# Mutating a nanobody against a DUF3293 protein

Our target is the DUF3293 domain-containing protein from an Opitutae bacterium.

Target sequence: MNPAYSETQFIRSFDTTAIPKHAFILTAYNPMDQKLPEKENQKRNKILEDLIKQAGALCLPIIGASKDLIHQEPSFLTDLNKAQAIELAEKFNQRAIFEIKEDSLAIICTDEKNSAIVLGSFQDRWITT

Starting nanobody, numbered sequentially rather than by an antibody scheme: QVQLAESGGGLVQAGGSLRLSCAASGRTSSIVAQGWFRQAPGKERDFVAGIWLSSGKTYYADSVKGRFTITRDNYKNTLYLQMDSLKPEDTAVYYCKGVLYDRDEYTTSDVWGQGTLVTVSS

In silico complex, binder last:
Amino acid sequence: MNPAYSETQFIRSFDTTAIPKHAFILTAYNPMDQKLPEKENQKRNKILEDLIKQAGALCLPIIGASKDLIHQEPSFLTDLNKAQAIELAEKFNQRAIFEIKEDSLAIICTDEKNSAIVLGSFQDRWITT
Amino acid sequence: QVQLAESGGGLVQAGGSLRLSCAASGRTSSIVAQGWFRQAPGKERDFVAGIWLSSGKTYYADSVKGRFTITRDNYKNTLYLQMDSLKPEDTAVYYCKGVLYDRDEYTTSDVWGQGTLVTVSS
Repeated sequence: MNPAYSETQFIRSFDTTAIPKHAFILTAYNPMDQKLPEKENQKRNKILEDLIKQAGALCLPIIGASKDLIHQEPSFLTDLNKAQAIELAEKFNQRAIFEIKEDSLAIICTDEKNSAIVLGSFQDRWITT
Repeated sequence: QVQLAESGGGLVQAGGSLRLSCAASGRTSSIVAQGWFRQAPGKERDFVAGIWLSSGKTYYADSVKGRFTITRDNYKNTLYLQMDSLKPEDTAVYYCKGVLYDRDEYTTSDVWGQGTLVTVSS
């Protein structure tokens, strides 16, 4: 697991709606942690956004950012169930997703399907703009 | 657009101190985070320290913890790096970085300064 995932910070706008008590954060950016051109990443994220919305789920923009300010990845916060979230992450070759239960944040690895690493409070990582 | 300009670099003896400044101008309200990076000759640009503007949270590379302090004057839109107990291995070009957030597009972009050279002699 890339240690940068364990230290991720999340950026959202002041206009964001209330966050569901059980949610996931997904991205289509940089499959297998390989940097792609920005336009390709934007196309991938548009497809992911559309798939989330077609499933009838919440789709809120959120940005995952590393503490070292090297990486920022546009992402989506969604109330898909866990199986749906993992399926989409695998479709876009993502190695992990974030799960929020109440305020508890965890990394869920897609390659092993059942390994989770609890990171602590989501609110401690939430950056308002 | 946002522009960043570093200053304060120079030659200093090992054990000495130096303070770098990074003045931000332009559409500075879009800045959500700033940081310092450094690049020694023949090496990649490495993270030194960062600060998130709204929370004030700071983060440091292990190699500088306890010796360097990042601060920001939000009134002046100026980022600082206080460097104490300098070592020869701190010799590098120091770059100021800004992370800009676009509320309409929900995206970020990076802006970099031109760099300021710090040389630490033994």

Every structure and outcome here is computed: a prediction model's score for the interface decides each verdict, and nothing is measured.

## G50H and R103T

We begin with two lightly engaged binder residues: G50 in CDR2 grazes the target's L69, and R103 in CDR3 grazes its T129. The variant ranks lower, so the starting design remains our parent sequence. The model cannot place it reliably. Histidine may crowd the space glycine leaves, but either mutation could be responsible.

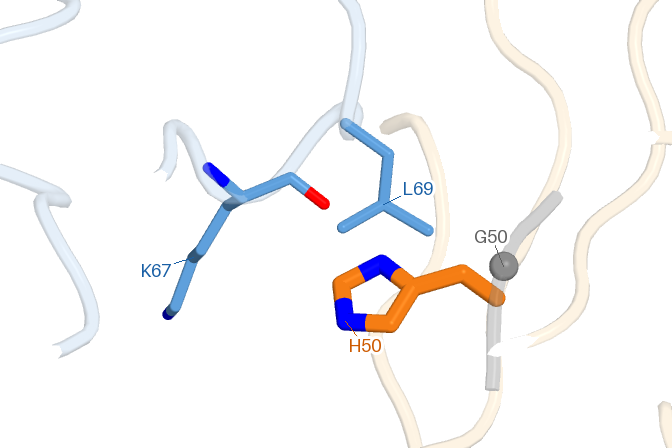
G50H near target K67 and L69, with the old side chain gray, the new one orange and target residues blue. These views use one predicted model apiece and draw its polar contacts as dashes; the text follows the consensus of the predictions, so the two can differ.

## Y59E

In CDR2, Y59 hydrogen-bonds to the target's Q9 and rests against its K67. With glutamate here, predicted binding is about the same, and we keep the parent sequence. E59 still meets K67, while binder K57 takes over the bond to Q9 and binder Y101 gains one to target S13. These gains may offset the loss.

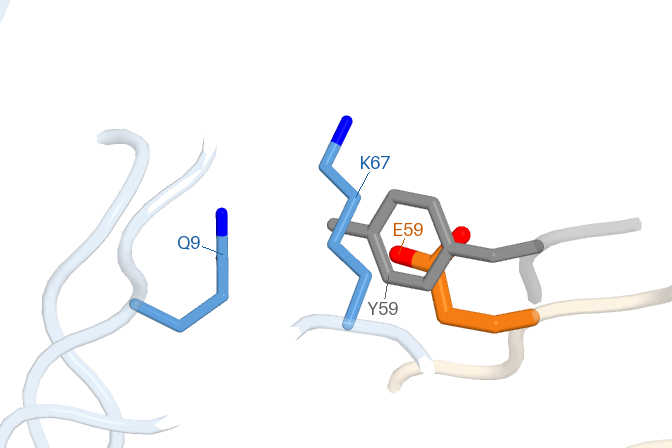
Y59E beside target Q9 and K67.

## K97F and Y106L

Now to CDR3, where K97 hydrogen-bonds to the backbone of target L69, and Y106 lies against target S13 and P61. This pair is expected to hurt, and we drop it. There is no dependable structure to inspect. Phenylalanine cannot donate lysine's hydrogen bond, though losing the ring at 106 could also matter.

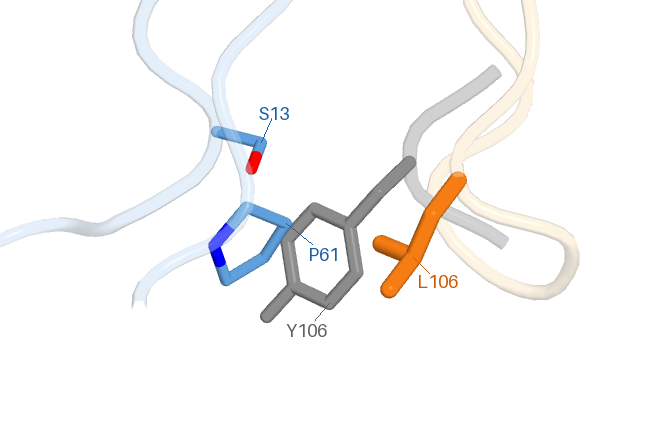
Y106L with target S13 and P61.

## W52F, R103G, T107I and T108D

W52 in CDR2 reaches across target Q9, I11, A65, L69 and I127. In CDR3, R103 brushes target T129, T107 brushes target I63, and T108 sits against target I63 and Q72. The variant is far inferior by the score, and its placement is uncertain. A smaller ring at 52 or a charge beside nonpolar I63 might be costly, but we cannot separate the four mutations.

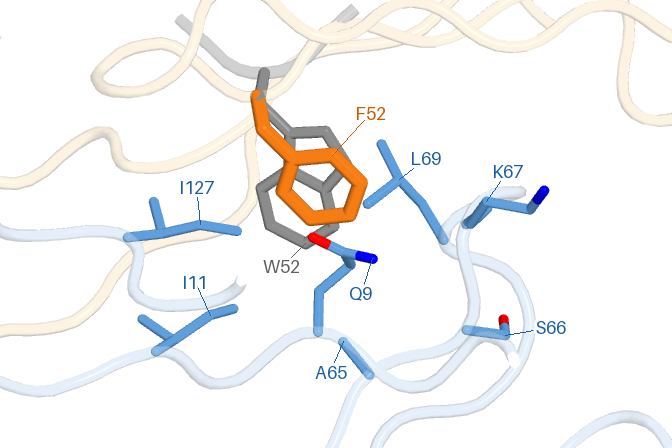
W52F among target Q9, I11, A65, L69 and I127.

## S54T and K97N

Both original residues hydrogen-bond to the target's backbone, S54 in CDR2 at T128 and K97 at L69. The variant is predicted to bind much more weakly, and no convincing arrangement emerges. Asparagine may be too short to replace lysine, or threonine's extra methyl may fit poorly.

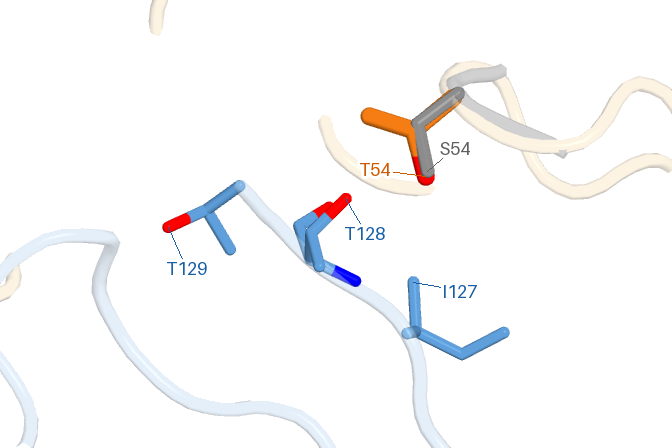
S54T laid onto the parent's pose, near target I127, T128 and T129.

## G50I and W52Y

These CDR2 positions both meet target L69, G50 lightly and W52 as part of its broad footprint. Together the mutations rank far lower, leaving the parent sequence unchanged. Without a trustworthy complex, we can only suggest that isoleucine crowds L69 or that tyrosine covers less surface than tryptophan.

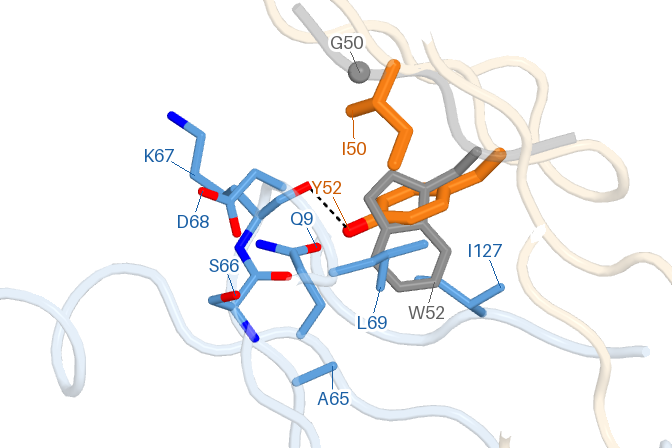
W52Y and G50I with target Q9, A65, L69 and I127.

## S55N and Y106F

S55 in CDR2 skims target I127, while Y106 contacts target S13 and P61. This variant is predicted to bind more tightly, and both mutations enter the parent sequence.

N55 only brushes target W126 and I127. F106, however, leaves S13 and spreads over target P61, I62, P74, S75 and F76. Binder T107 gains a hydrogen bond to target E38, while binder Y101 loses target I11. Removing the hydroxyl plausibly lets the ring settle into a largely nonpolar patch, although N55 may contribute too.

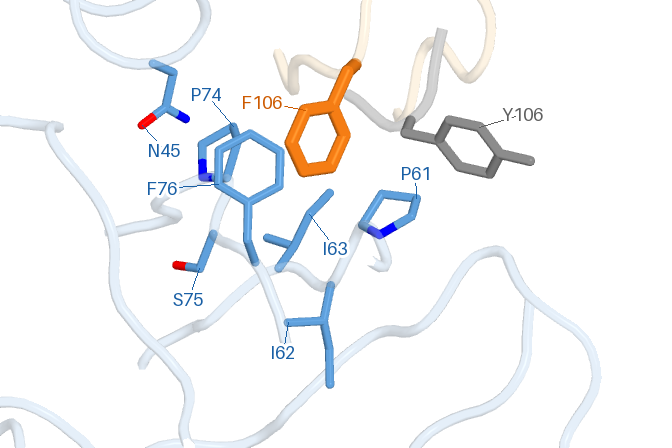
Y106F among target P61, I62, P74, S75 and F76.

## R103N

Here we change only R103, which makes glancing contact with target T129. The mutation is predicted to diminish binding, so arginine stays. N103 makes an equally faint contact with target S13, and the contacts do not explain the drop.

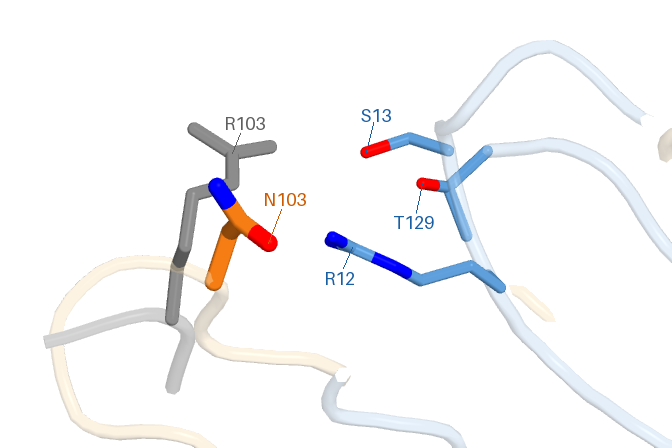
R103N near target R12, S13 and T129.

## S54M and F106W

S54 leans on target T128 and bonds to its backbone, and F106 occupies the patch we just saw. The pair ranks far lower. M54 loses the hydrogen bond and merely grazes target I127 and T128. W106 keeps target P61, P74 and F76 but loses I62 and S75, and binder T107's bond to target E38 disappears. Both sites give something up, so both may contribute.

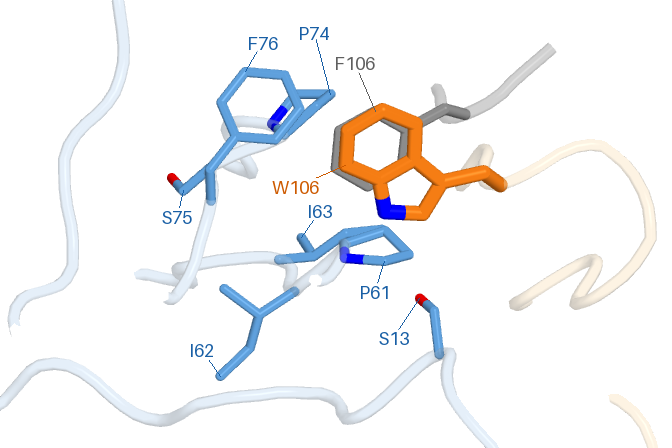
F106W with target P61, I62, P74, S75 and F76.

## A33I and Q34E

In CDR1, A33 sits against target L69, which Q34 only just reaches. Mutating both is expected to hurt badly, and the model finds no reliable way to dock the variant. Extra bulk or a new charge beside that leucine could be the cause.

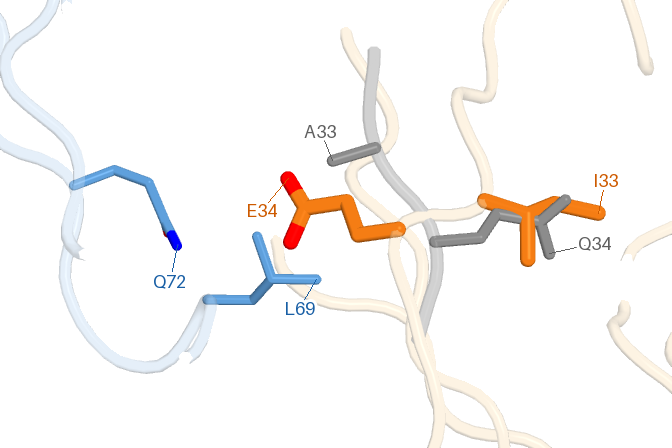
Q34E and A33I laid onto the parent's pose, near target L69 and Q72.

## W52H and F106L

Next come two broadly engaged rings: W52, on the target surface around I11 and L69, and F106, on the patch around P61 and F76. By the score, this variant is far inferior. Its geometry is unresolved, but both replacements are smaller and probably cover less nonpolar surface.

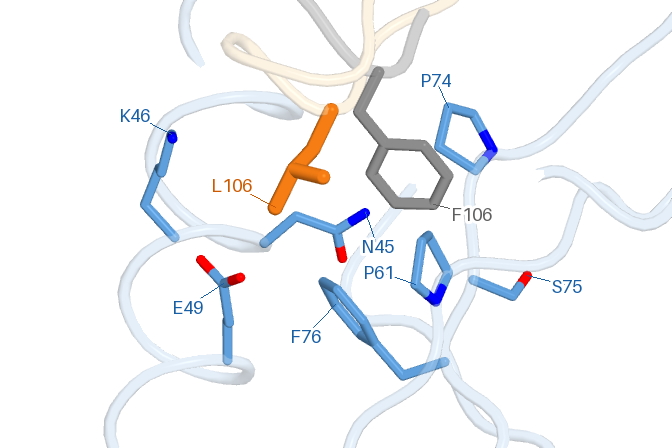
F106L near target P61, P74, S75 and F76.

## V32I, Q34M, Y59E and D110N

In CDR1, V32 grazes target I11 and T129, and Q34 grazes target L69. Y59 bonds to target Q9 and contacts K67, while D110 in CDR3 skims target Q72. The combination ranks higher, and all four mutations join the parent sequence.

I32 now rests firmly against I11, while M34 and N110 remain peripheral. E59 keeps K67, and binder K57 again picks up Q9. Framework F47 gains target L69, and binder E105 gains a backbone hydrogen bond with target Q42, though F106 loses target I62. Y59E alone made little difference earlier, so the benefit may come from its companions or from the combination.

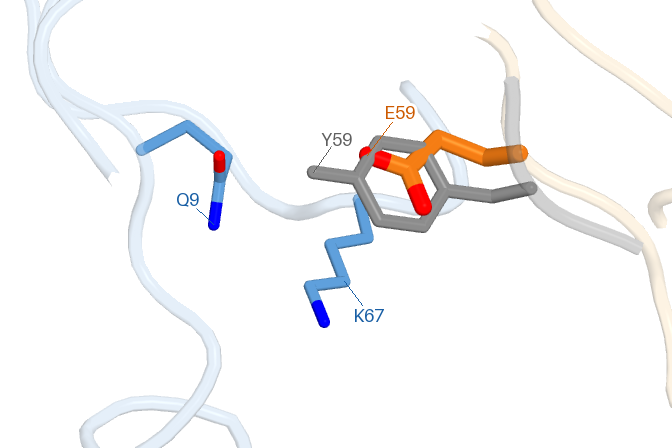
Y59E with target Q9 and K67.

## E105T

That backbone hydrogen bond links E105, in CDR3, to target Q42. With threonine here, the nanobody is predicted to bind far more weakly. T105 has no stable contact with the target, and neighboring F106 loses target P74, S75 and F76. A beta-branched residue may reshape the loop and pull the ring off its patch.

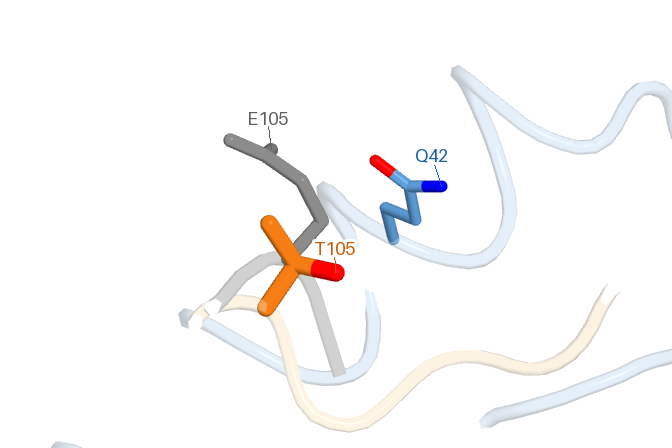
E105T beside target Q42.

## N110Y

N110 lies at the fringe, just reaching target Q72. Tyrosine leaves the ranking essentially level, and we retain asparagine. Y110 makes no lasting contact with the target, which suggests that its ring has little to add here.

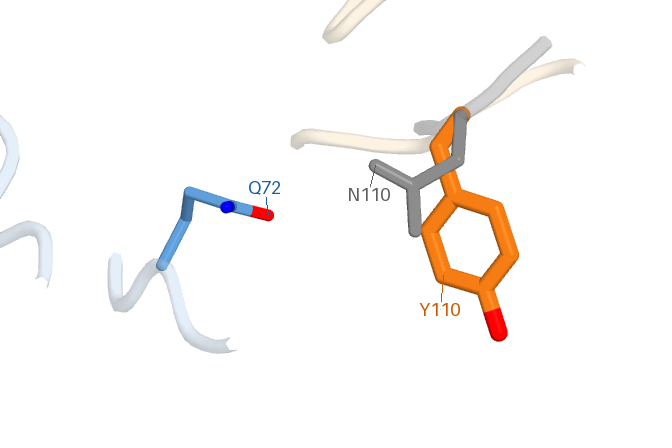
N110Y near target Q72.

## E59Y and F106Y

Now we restore two starting tyrosines, replacing E59, against target K67, and F106, against target P61, P74, S75 and F76. This is predicted to diminish binding sharply.

Y59 regains its bond to target Q9, but binder K57 and W52 lose their contacts with that residue. Y106 holds only P61, and E105's bond to target Q42 goes, although binder R103 gains one to target T129. The hydroxyl at 106 again looks unfavorable, but this pair does not isolate it.

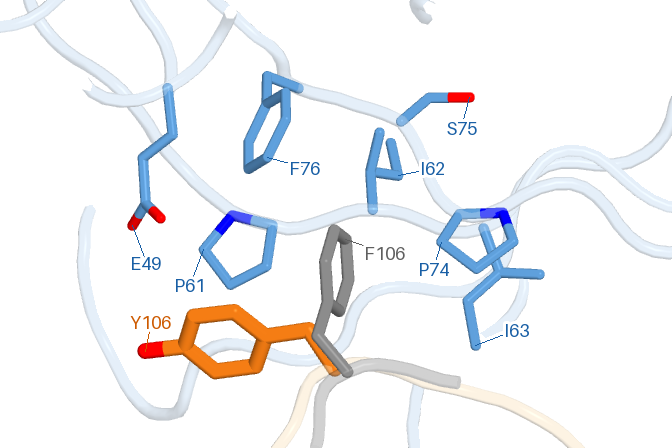
F106Y among target P61, P74, S75 and F76.

## F106L

What happens if we mutate only F106, with its contacts to target P61, P74, S75 and F76? The variant ranks far lower. Leucine retains just P61, while binder F47 loses target L69 and E105 loses its bond to target Q42. Hydrophobicity alone seems insufficient: the patch probably needs the reach and flat shape of a phenyl ring.

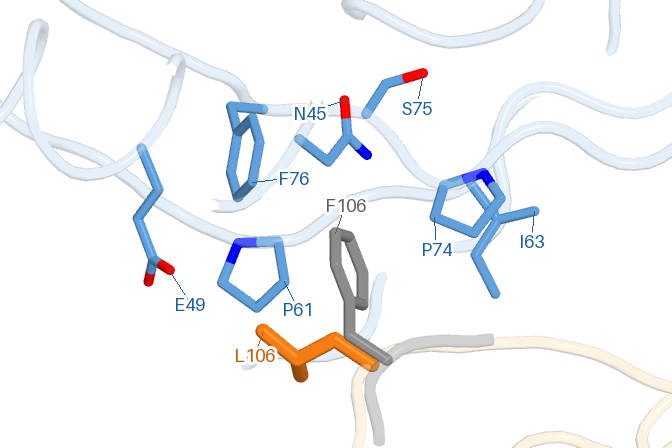
F106L with target P61, P74, S75 and F76.

## G35K

G35, at the end of CDR1, makes slight contact with target L69. Lysine is expected to hurt severely, so glycine stays. The model offers no credible complex, perhaps because a long, charged side chain has no room beside the leucine.

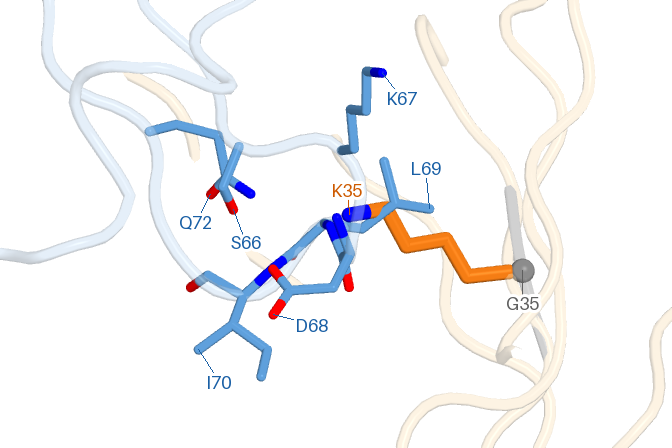
G35K laid onto the parent's pose, near target D68, L69, I70 and Q72.

## S54E

In the current parent sequence, S54 bonds to the backbone of target T128 and leans on T129. Glutamate is predicted to boost binding, and we carry it forward.

E54 exchanges that hydrogen bond for a salt bridge with target R12 and lies along target I127, T128 and T129. Binder N55 also settles against I127, and binder T107 against target E38. Glutamate probably succeeds by combining reach with a negative charge, which neither threonine nor methionine offers.

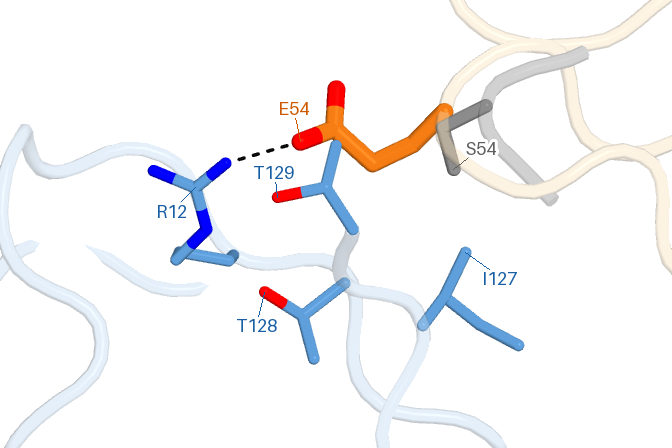
S54E with target R12, I127, T128 and T129.

## What this target wants from a binder

That variant is our best overall, and it ranks far higher than the starting design. It carries V32I, Q34M, S54E, S55N, Y59E, Y106F and D110N.

Final sequence: QVQLAESGGGLVQAGGSLRLSCAASGRTSSIIAMGWFRQAPGKERDFVAGIWLENGKTEYADSVKGRFTITRDNYKNTLYLQMDSLKPEDTAVYYCKGVLYDRDEFTTSNVWGQGTLVTVSS

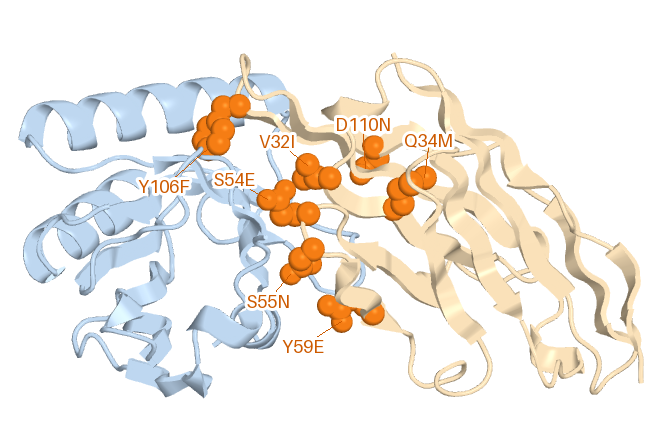
The final complex, with the target pale blue, the binder pale orange and side chains that differ from the start as orange spheres.

In CDR3, the predictions favor phenylalanine at 106, covering target P61, P74, S75 and F76, with E105 beside it and R103 retained. In CDR2, they favor glutamate at 54, paired with target R12. Single mutations support each of these choices.

Other preferences rest on modelled contacts and combined mutations. The binder's large W52 ring spans the target surface around I11 and L69, and K97 reaches L69's backbone. Framework aromatics F37 and F47 cover the target loop from D68 to I70, while binder K57 bonds to target Q9 and D124. Binder V99, Y101 and T108 cover the area around target I63 and Q72, and T107 supplies a hydrogen bond to target E38.

Finally, the predictions favor keeping binder positions 33, 35 and 50 small, since all lie near target L69. They disfavor lysine at 35, asparagine at 103, threonine at 105 and leucine at 106. Less certainly, because these mutations come with others, they also argue against shrinking W52, replacing K97, or putting tyrosine or tryptophan at 106.